User: What chemical problem does this site on the HTH myb-type domain-containing protein from Sphingomonadales pose for a nanobody?

The target is: MNTETAPKEAVRKARKYCVAQKARDDRLLRCLRILEAAADEGKECPTNAYLADMLGYAAPNMASGVVSLLETMGFIKVQRGRRNRVVTIVKTGSRTAGTVTSRKPGDWTEDQDAILMDGLAEGVGFTEIGRIVHKSKHACISRFNKLAAEMGEQAI

The starting nanobody is: EVQLVESGGGLVQAGGSLRLSCAASGRTYRILAMGWFRQAPGKERTFVARILWFTGRTYYADSVKGRFTISRDNAKNTVYLQMNSLKPEDTAIYYCAAKTKSSGLNEYDYWGQGTQVTVSS

The two are predicted to dock like this:
């Protein structure tokens, strides 16, 4: 199957998709069930590191994409704070423990981290990435160094 | 400094399958992307597939889309190229490459020694 933009339709509505979509749908469903369990039990939202491990991903940022897709598809609502997040399950209204403040302009979201690191891998410079994520070139360089160090720690 | 070691090459009949492996060692925490390139005799080295290290997004040359799959195993710092429905045109030396600097799209700064893949008709 040669489609890089498989529809971002609801996972449950995707049963008419070709077989190539099944593996992605299974991961979306597993992630949703993990988040539902945490919300039902009143626990804090699982970290991206935990989700990546449970979903079979190589790095925490890969789980971030799945959470974002669930949000875009309307299965969850995510309130993102500086060091945590609260997920609300749309179907049940249950939510994970904790509270968050509004995001500050200086904080990096997981989506901004992905844009930074993928952009660098594709040859986009720090200045141009900064324009996209609304950060200075210096902030982008500093963030890259922090993420690279964290990736090294996880490899241990 | 990153060292890359390929394995898994060999002789296979057309229509067959082969899986290449590339183990990365050294200062791997700076890897931005890894990829596979190939060079047929007398030809230029050409792009086959790459995987972006942070997100896991993958890209393929048009000639291999649907037949080849790049993947990675973080626990082993290893990248794989699963090659299915092989054709004689796929015969080449396959090189693993790693990018550690934000440079041009196809500018990779570490390369393996290469592994021969030969597809007989």

Reply: The mostly helical site mixes acidic and hydrophobic side chains, so a binder must cover greasy surface without leaving charges unpaired. The target's D118 and E122 lie close to its M117, L120, A121 and F144. Every structure and effect here is computed, with designs compared by their predicted interfaces, and nothing is measured. Numbering runs sequentially along each chain.

User: What do R30Y and L32F in the binder's CDR1 do, together with F54R in CDR2?

Reply: The variant ranks far worse, with no reliable pose. Originally, R30 hydrogen-bonds to the target's N145, L32 rests against its L120, A121 and F144, and F54 covers a patch including M117, L147 and M151. Added bulk or charge could disturb this packing, but the effects cannot be separated.

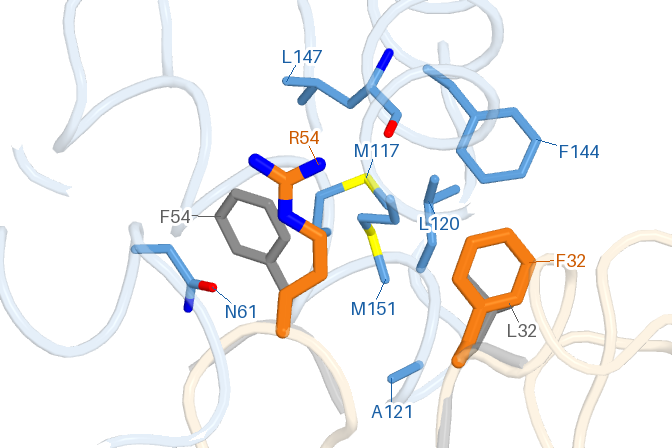
F54R and L32F overlaid on the earlier pose near M117, A121 and F144, with old side chains gray, new ones orange and target residues blue. Only one of the repeated predictions is pictured each time, with dashes for its possible hydrogen bonds; some don't hold up in repeat predictions, and the text doesn't count them.

User: What about F54M and T55S, with S102A in CDR3?

Reply: Predicted affinity decreases sharply, and the binder cannot be placed with confidence. Serine could keep T55's hydrogen bond to the target's D118, but methionine lacks F54's flat ring, and alanine lacks the hydroxyl of S102, which bonds to the target backbone at L120 and V124.

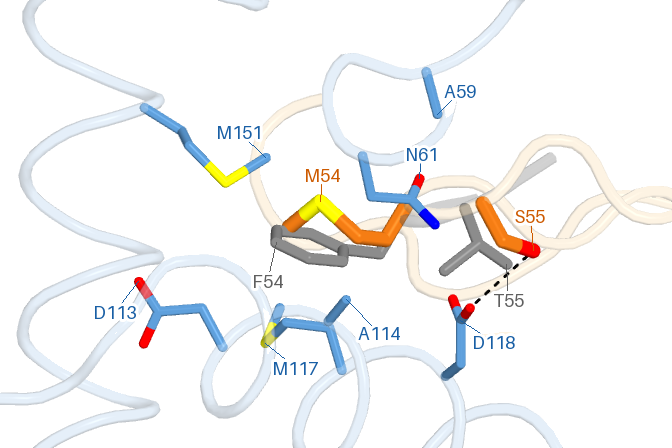
F54M and T55S near the target's A114, M117 and D118.

User: And R57I with Y59S in CDR2?

Reply: This pair is predicted to bind much more weakly, and no dependable pose emerges. R57 forms a salt bridge with the target's D118, and Y59 hydrogen-bonds to its E122. Isoleucine is uncharged and serine short, so both acids probably lose partners.

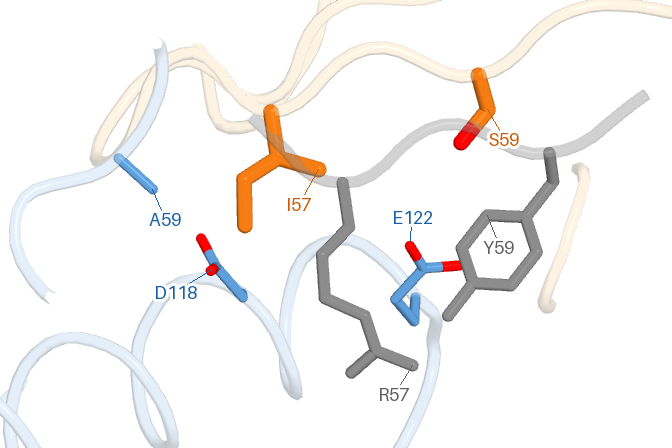
R57I and Y59S near the target's D118 and E122.

User: How does Y29S in CDR1 fare?

Reply: It ranks better and becomes the best design so far. Tyrosine only grazes the target's A148 and G152, and serine brushes those plus M151. The contacts hardly explain the gain, though a small residue may fit this edge more easily.

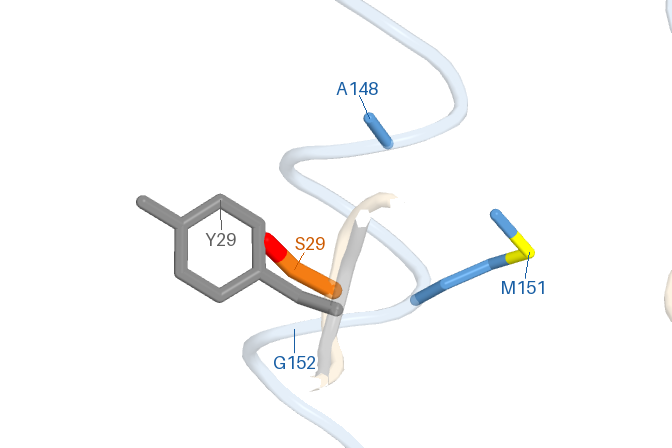
Y29S beside the target's A148, M151 and G152.

User: What does N106P in CDR3 do?

Reply: Predicted affinity is essentially unchanged, so the substitution is not kept. Neither asparagine nor proline makes lasting contact with the target here.

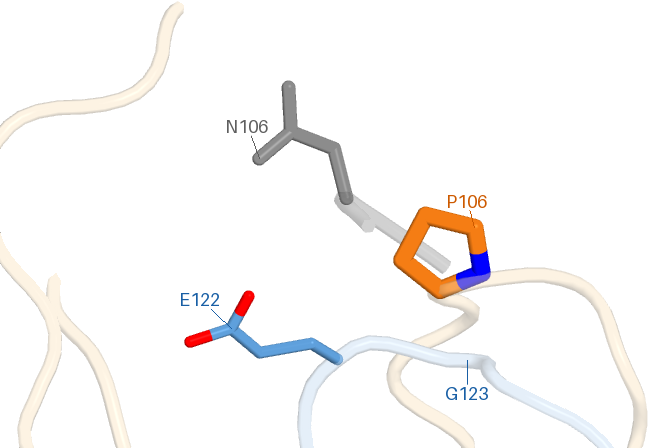
N106P near the target's E122 and G123.

User: What happens with F54R alone?

Reply: Predicted affinity decreases. Arginine forms salt bridges with the target's E110 and D113 and still touches M117, while the binder's S29 settles against M151. However, the ring's contacts with A114 and L147 disappear, suggesting that exposed charge pairs do not repay the lost hydrophobic packing.

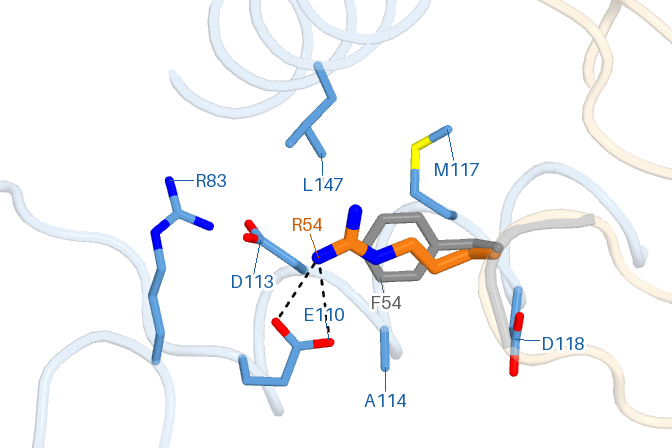
F54R among the target's E110, D113, M117 and L147.

User: And S29T, L52G and Y59R together?

Reply: They rank far worse, leaving the pose uncertain. S29 is peripheral, whereas L52 lies against the target's D118 and E122, and Y59 bonds to E122. Glycine may leave a gap, and arginine, despite its complementary charge, may not reproduce tyrosine's geometry.

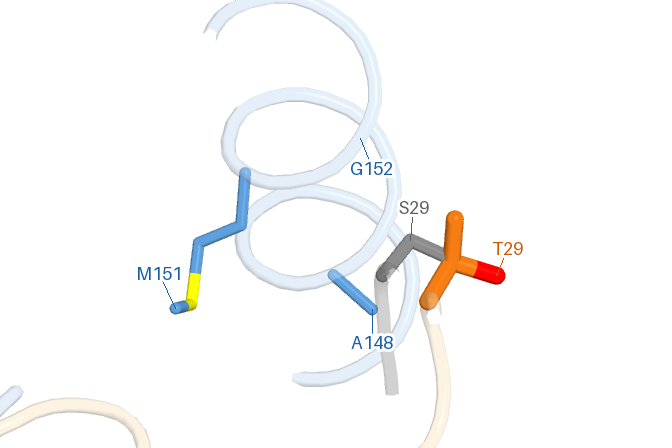
S29T beside the target's A148, M151 and G152.

User: What about two lysines, R30K and T55K?

Reply: The variant is predicted to bind more weakly. K30 preserves arginine's contacts with the target's F144 and N145. K55 still touches A114 but loses threonine's packing and hydrogen bond with D118, making it the likelier cause, though neither substitution is tested alone.

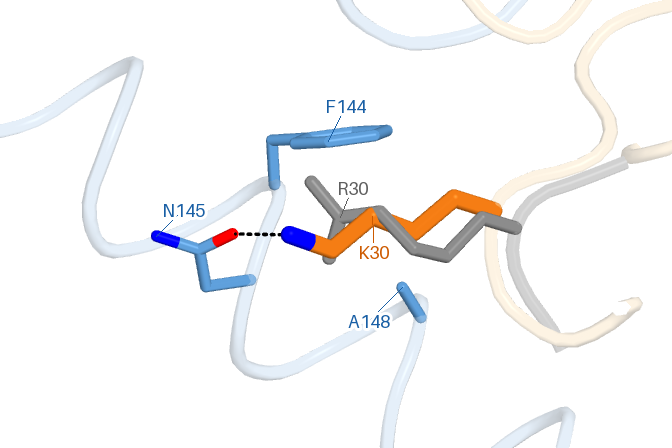
R30K near the target's F144, N145 and A148.

User: What does L32F do by itself?

Reply: Predicted affinity decreases steeply, with no trustworthy pose. Leucine sits against the target's L120, A121 and F144, where a rigid ring probably lacks room. This substitution alone could account for the earlier result with R30Y and F54R.

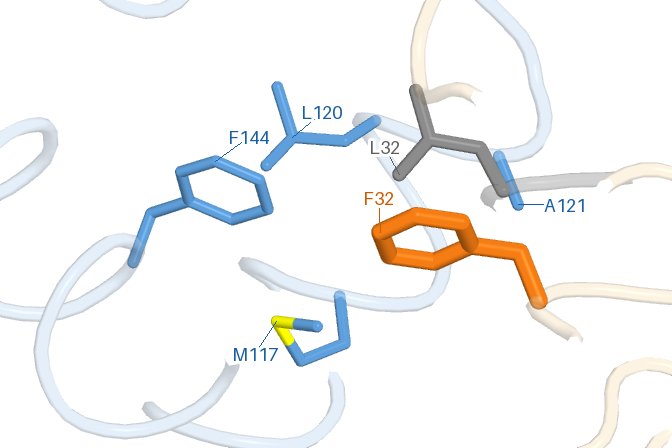
L32F near the target's L120, A121 and F144.

User: How about R30M with T55D?

Reply: That variant ranks far worse and yields no convincing complex. Methionine cannot replicate R30's hydrogen bond to the target's N145, and aspartate puts a negative charge where T55 bonds to D118. Repulsion is plausible, but unproven by a paired change.

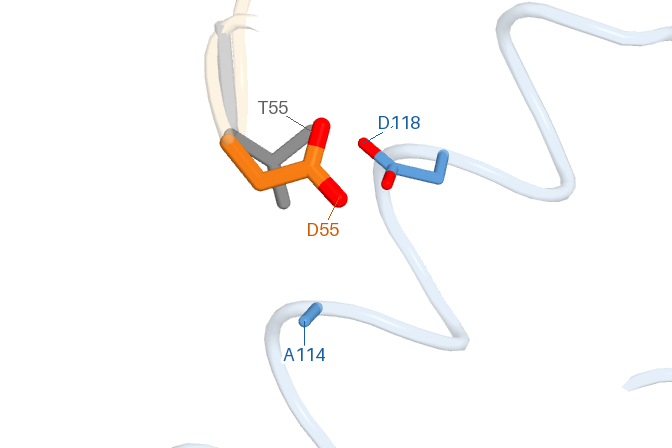
T55D overlaid on the earlier pose beside the target's A114 and D118.

User: And F54D, with S102G and L105A in CDR3?

Reply: Much weaker binding is predicted, without a settled pose. An acid replaces the ring beside the target's D113 and M117, glycine removes the hydroxyl near L120 and V124, and alanine shortens the side chain resting on E122. Any of these could contribute.

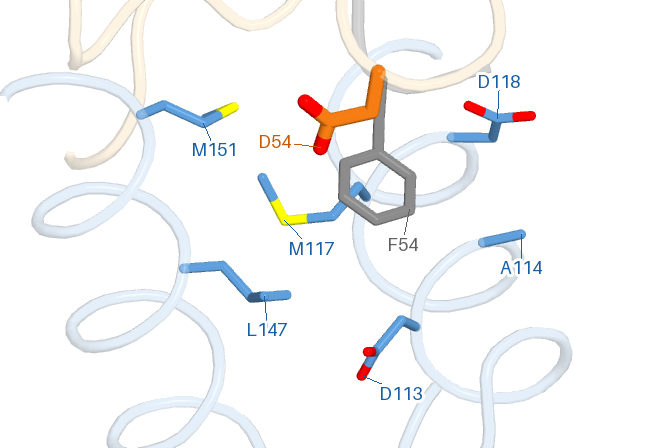
F54D overlaid on the earlier pose near the target's D113, M117 and L147.

User: What do R30I and S102P do?

Reply: Predicted affinity increases, making this the best design so far. I30 gives up the hydrogen bond to the target's N145 but covers A148 and M151 as well as F144. P102 trades serine's hydrogen bonds for packing against L120, F126 and F144. Broader hydrophobic coverage seems to outweigh the lost bonds, although the credit cannot be divided.

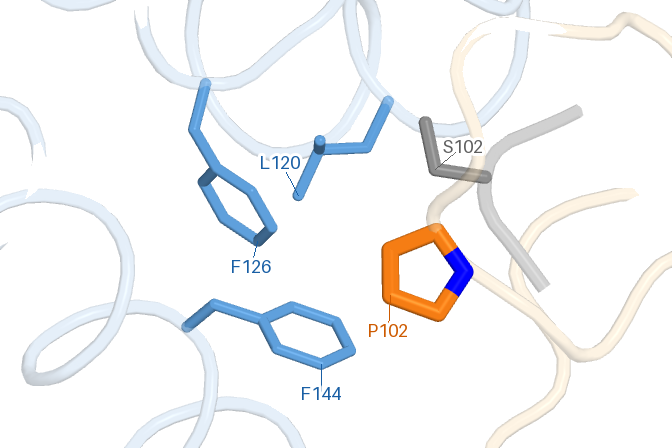
S102P near the target's L120, F126 and F144.

User: What about F54G, P102G and N106T?

Reply: The variant ranks far worse. G54 makes a backbone hydrogen bond to the target's D118 but loses the ring's packing, G102 only skims L120 and G123, and T106 loses the contact N106 now has with E122. The binder shifts, bringing its I30 and L32 onto M117, which apparently cannot make up for the losses.

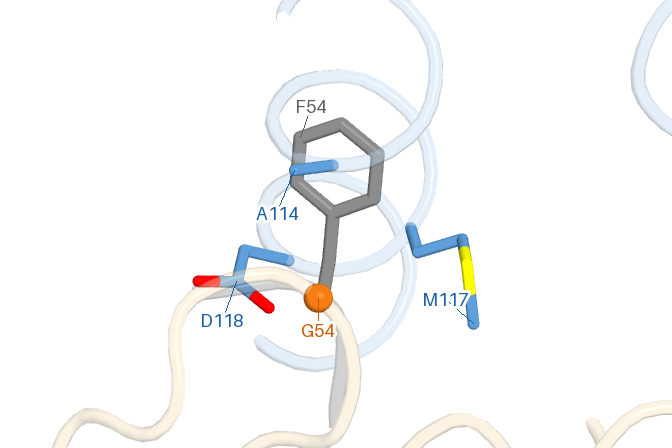
F54G near the target's A114, M117 and D118.

User: And R27S with L32V in CDR1?

Reply: Predicted affinity decreases greatly. S27 loses arginine's faint contact with the target's I156. Valine touches A121 just as leucine does, but the binder's K99 no longer rests there. These small changes explain little, though the shorter valine may support neighbouring loops less well.

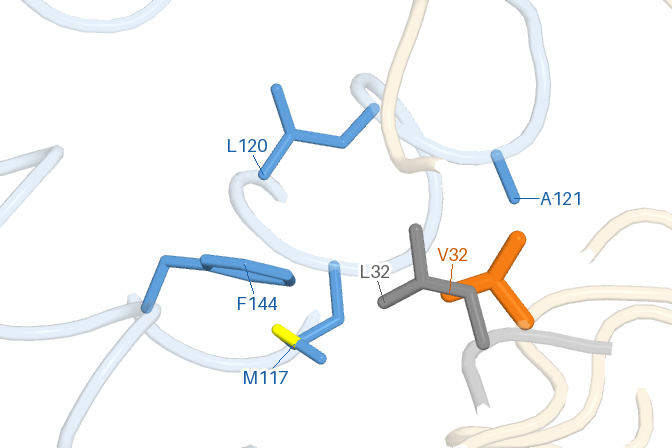
L32V near the target's L120, A121 and F144.

User: How do I31L, M34T and N106P fare together?

Reply: They are predicted to bind more tightly, giving the best design so far. Residue 31 leaves the target's I156 and just brushes M151, residue 34 has no steady target contact either way, and P106 only grazes E122 and G123 where asparagine pressed against E122. The contacts do not explain the gain. N106P alone was neutral in an earlier background, so the other substitutions or the new context may matter.

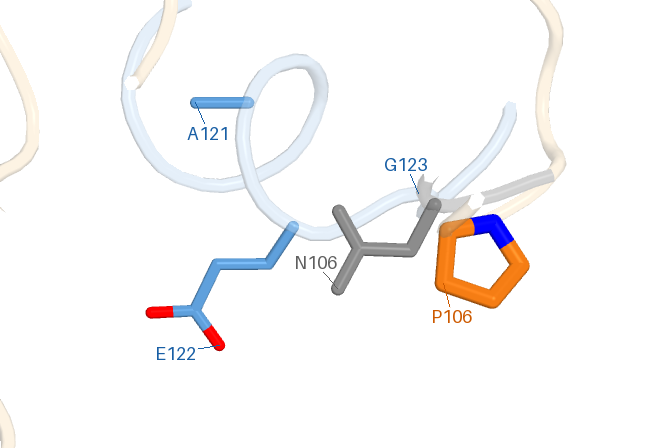
N106P near the target's A121, E122 and G123.

User: What does R57K do?

Reply: It ranks about the same, so arginine stays. Lysine keeps the salt bridge to the target's D118, suggesting that either positive side chain serves.

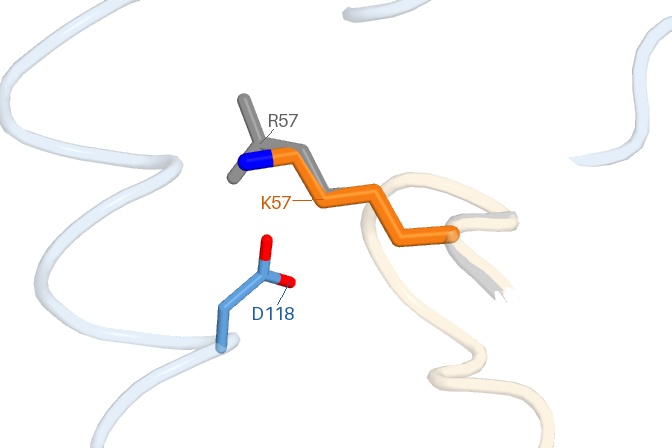
R57K beside the target's D118.

User: Which design is best overall?

Reply: The one carrying Y29S, R30I, I31L, M34T, S102P and N106P. It ranks far better than the start and has a confidently predicted interface.

Its sequence is: EVQLVESGGGLVQAGGSLRLSCAASGRTSILLATGWFRQAPGKERTFVARILWFTGRTYYADSVKGRFTISRDNAKNTVYLQMNSLKPEDTAIYYCAAKTKPSGLPEYDYWGQGTQVTVSS

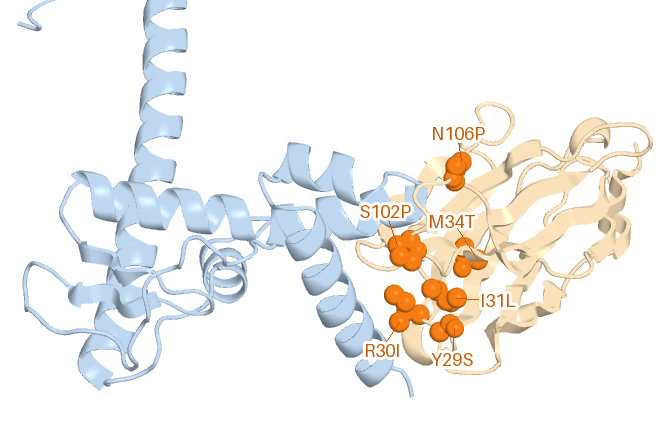
The final complex, with the target pale blue, the binder pale orange and side chains that differ from the start as orange spheres.

User: What does this target want from a binder?

Reply: The predictions favor hydrophobic coverage alongside partners for the acids. The binder's F54 covers the target's A114, M117, L147 and M151, while I30 and P102 share F144, and L32 and K99 rest on A121. The target's D118 takes a hydrogen bond from T55 and a positive charge from position 57. Its E122 pairs with the binder's R50 and Y59, and L52 lies against both acids. At position 29, serine is preferred to tyrosine.

The predictions argue against arginine at 54 and phenylalanine at 32. Less certainly, since the evidence comes from combined substitutions, they also disfavor shrinking 32, 52 or 54, placing a charge at 55, or replacing both R57 and Y59.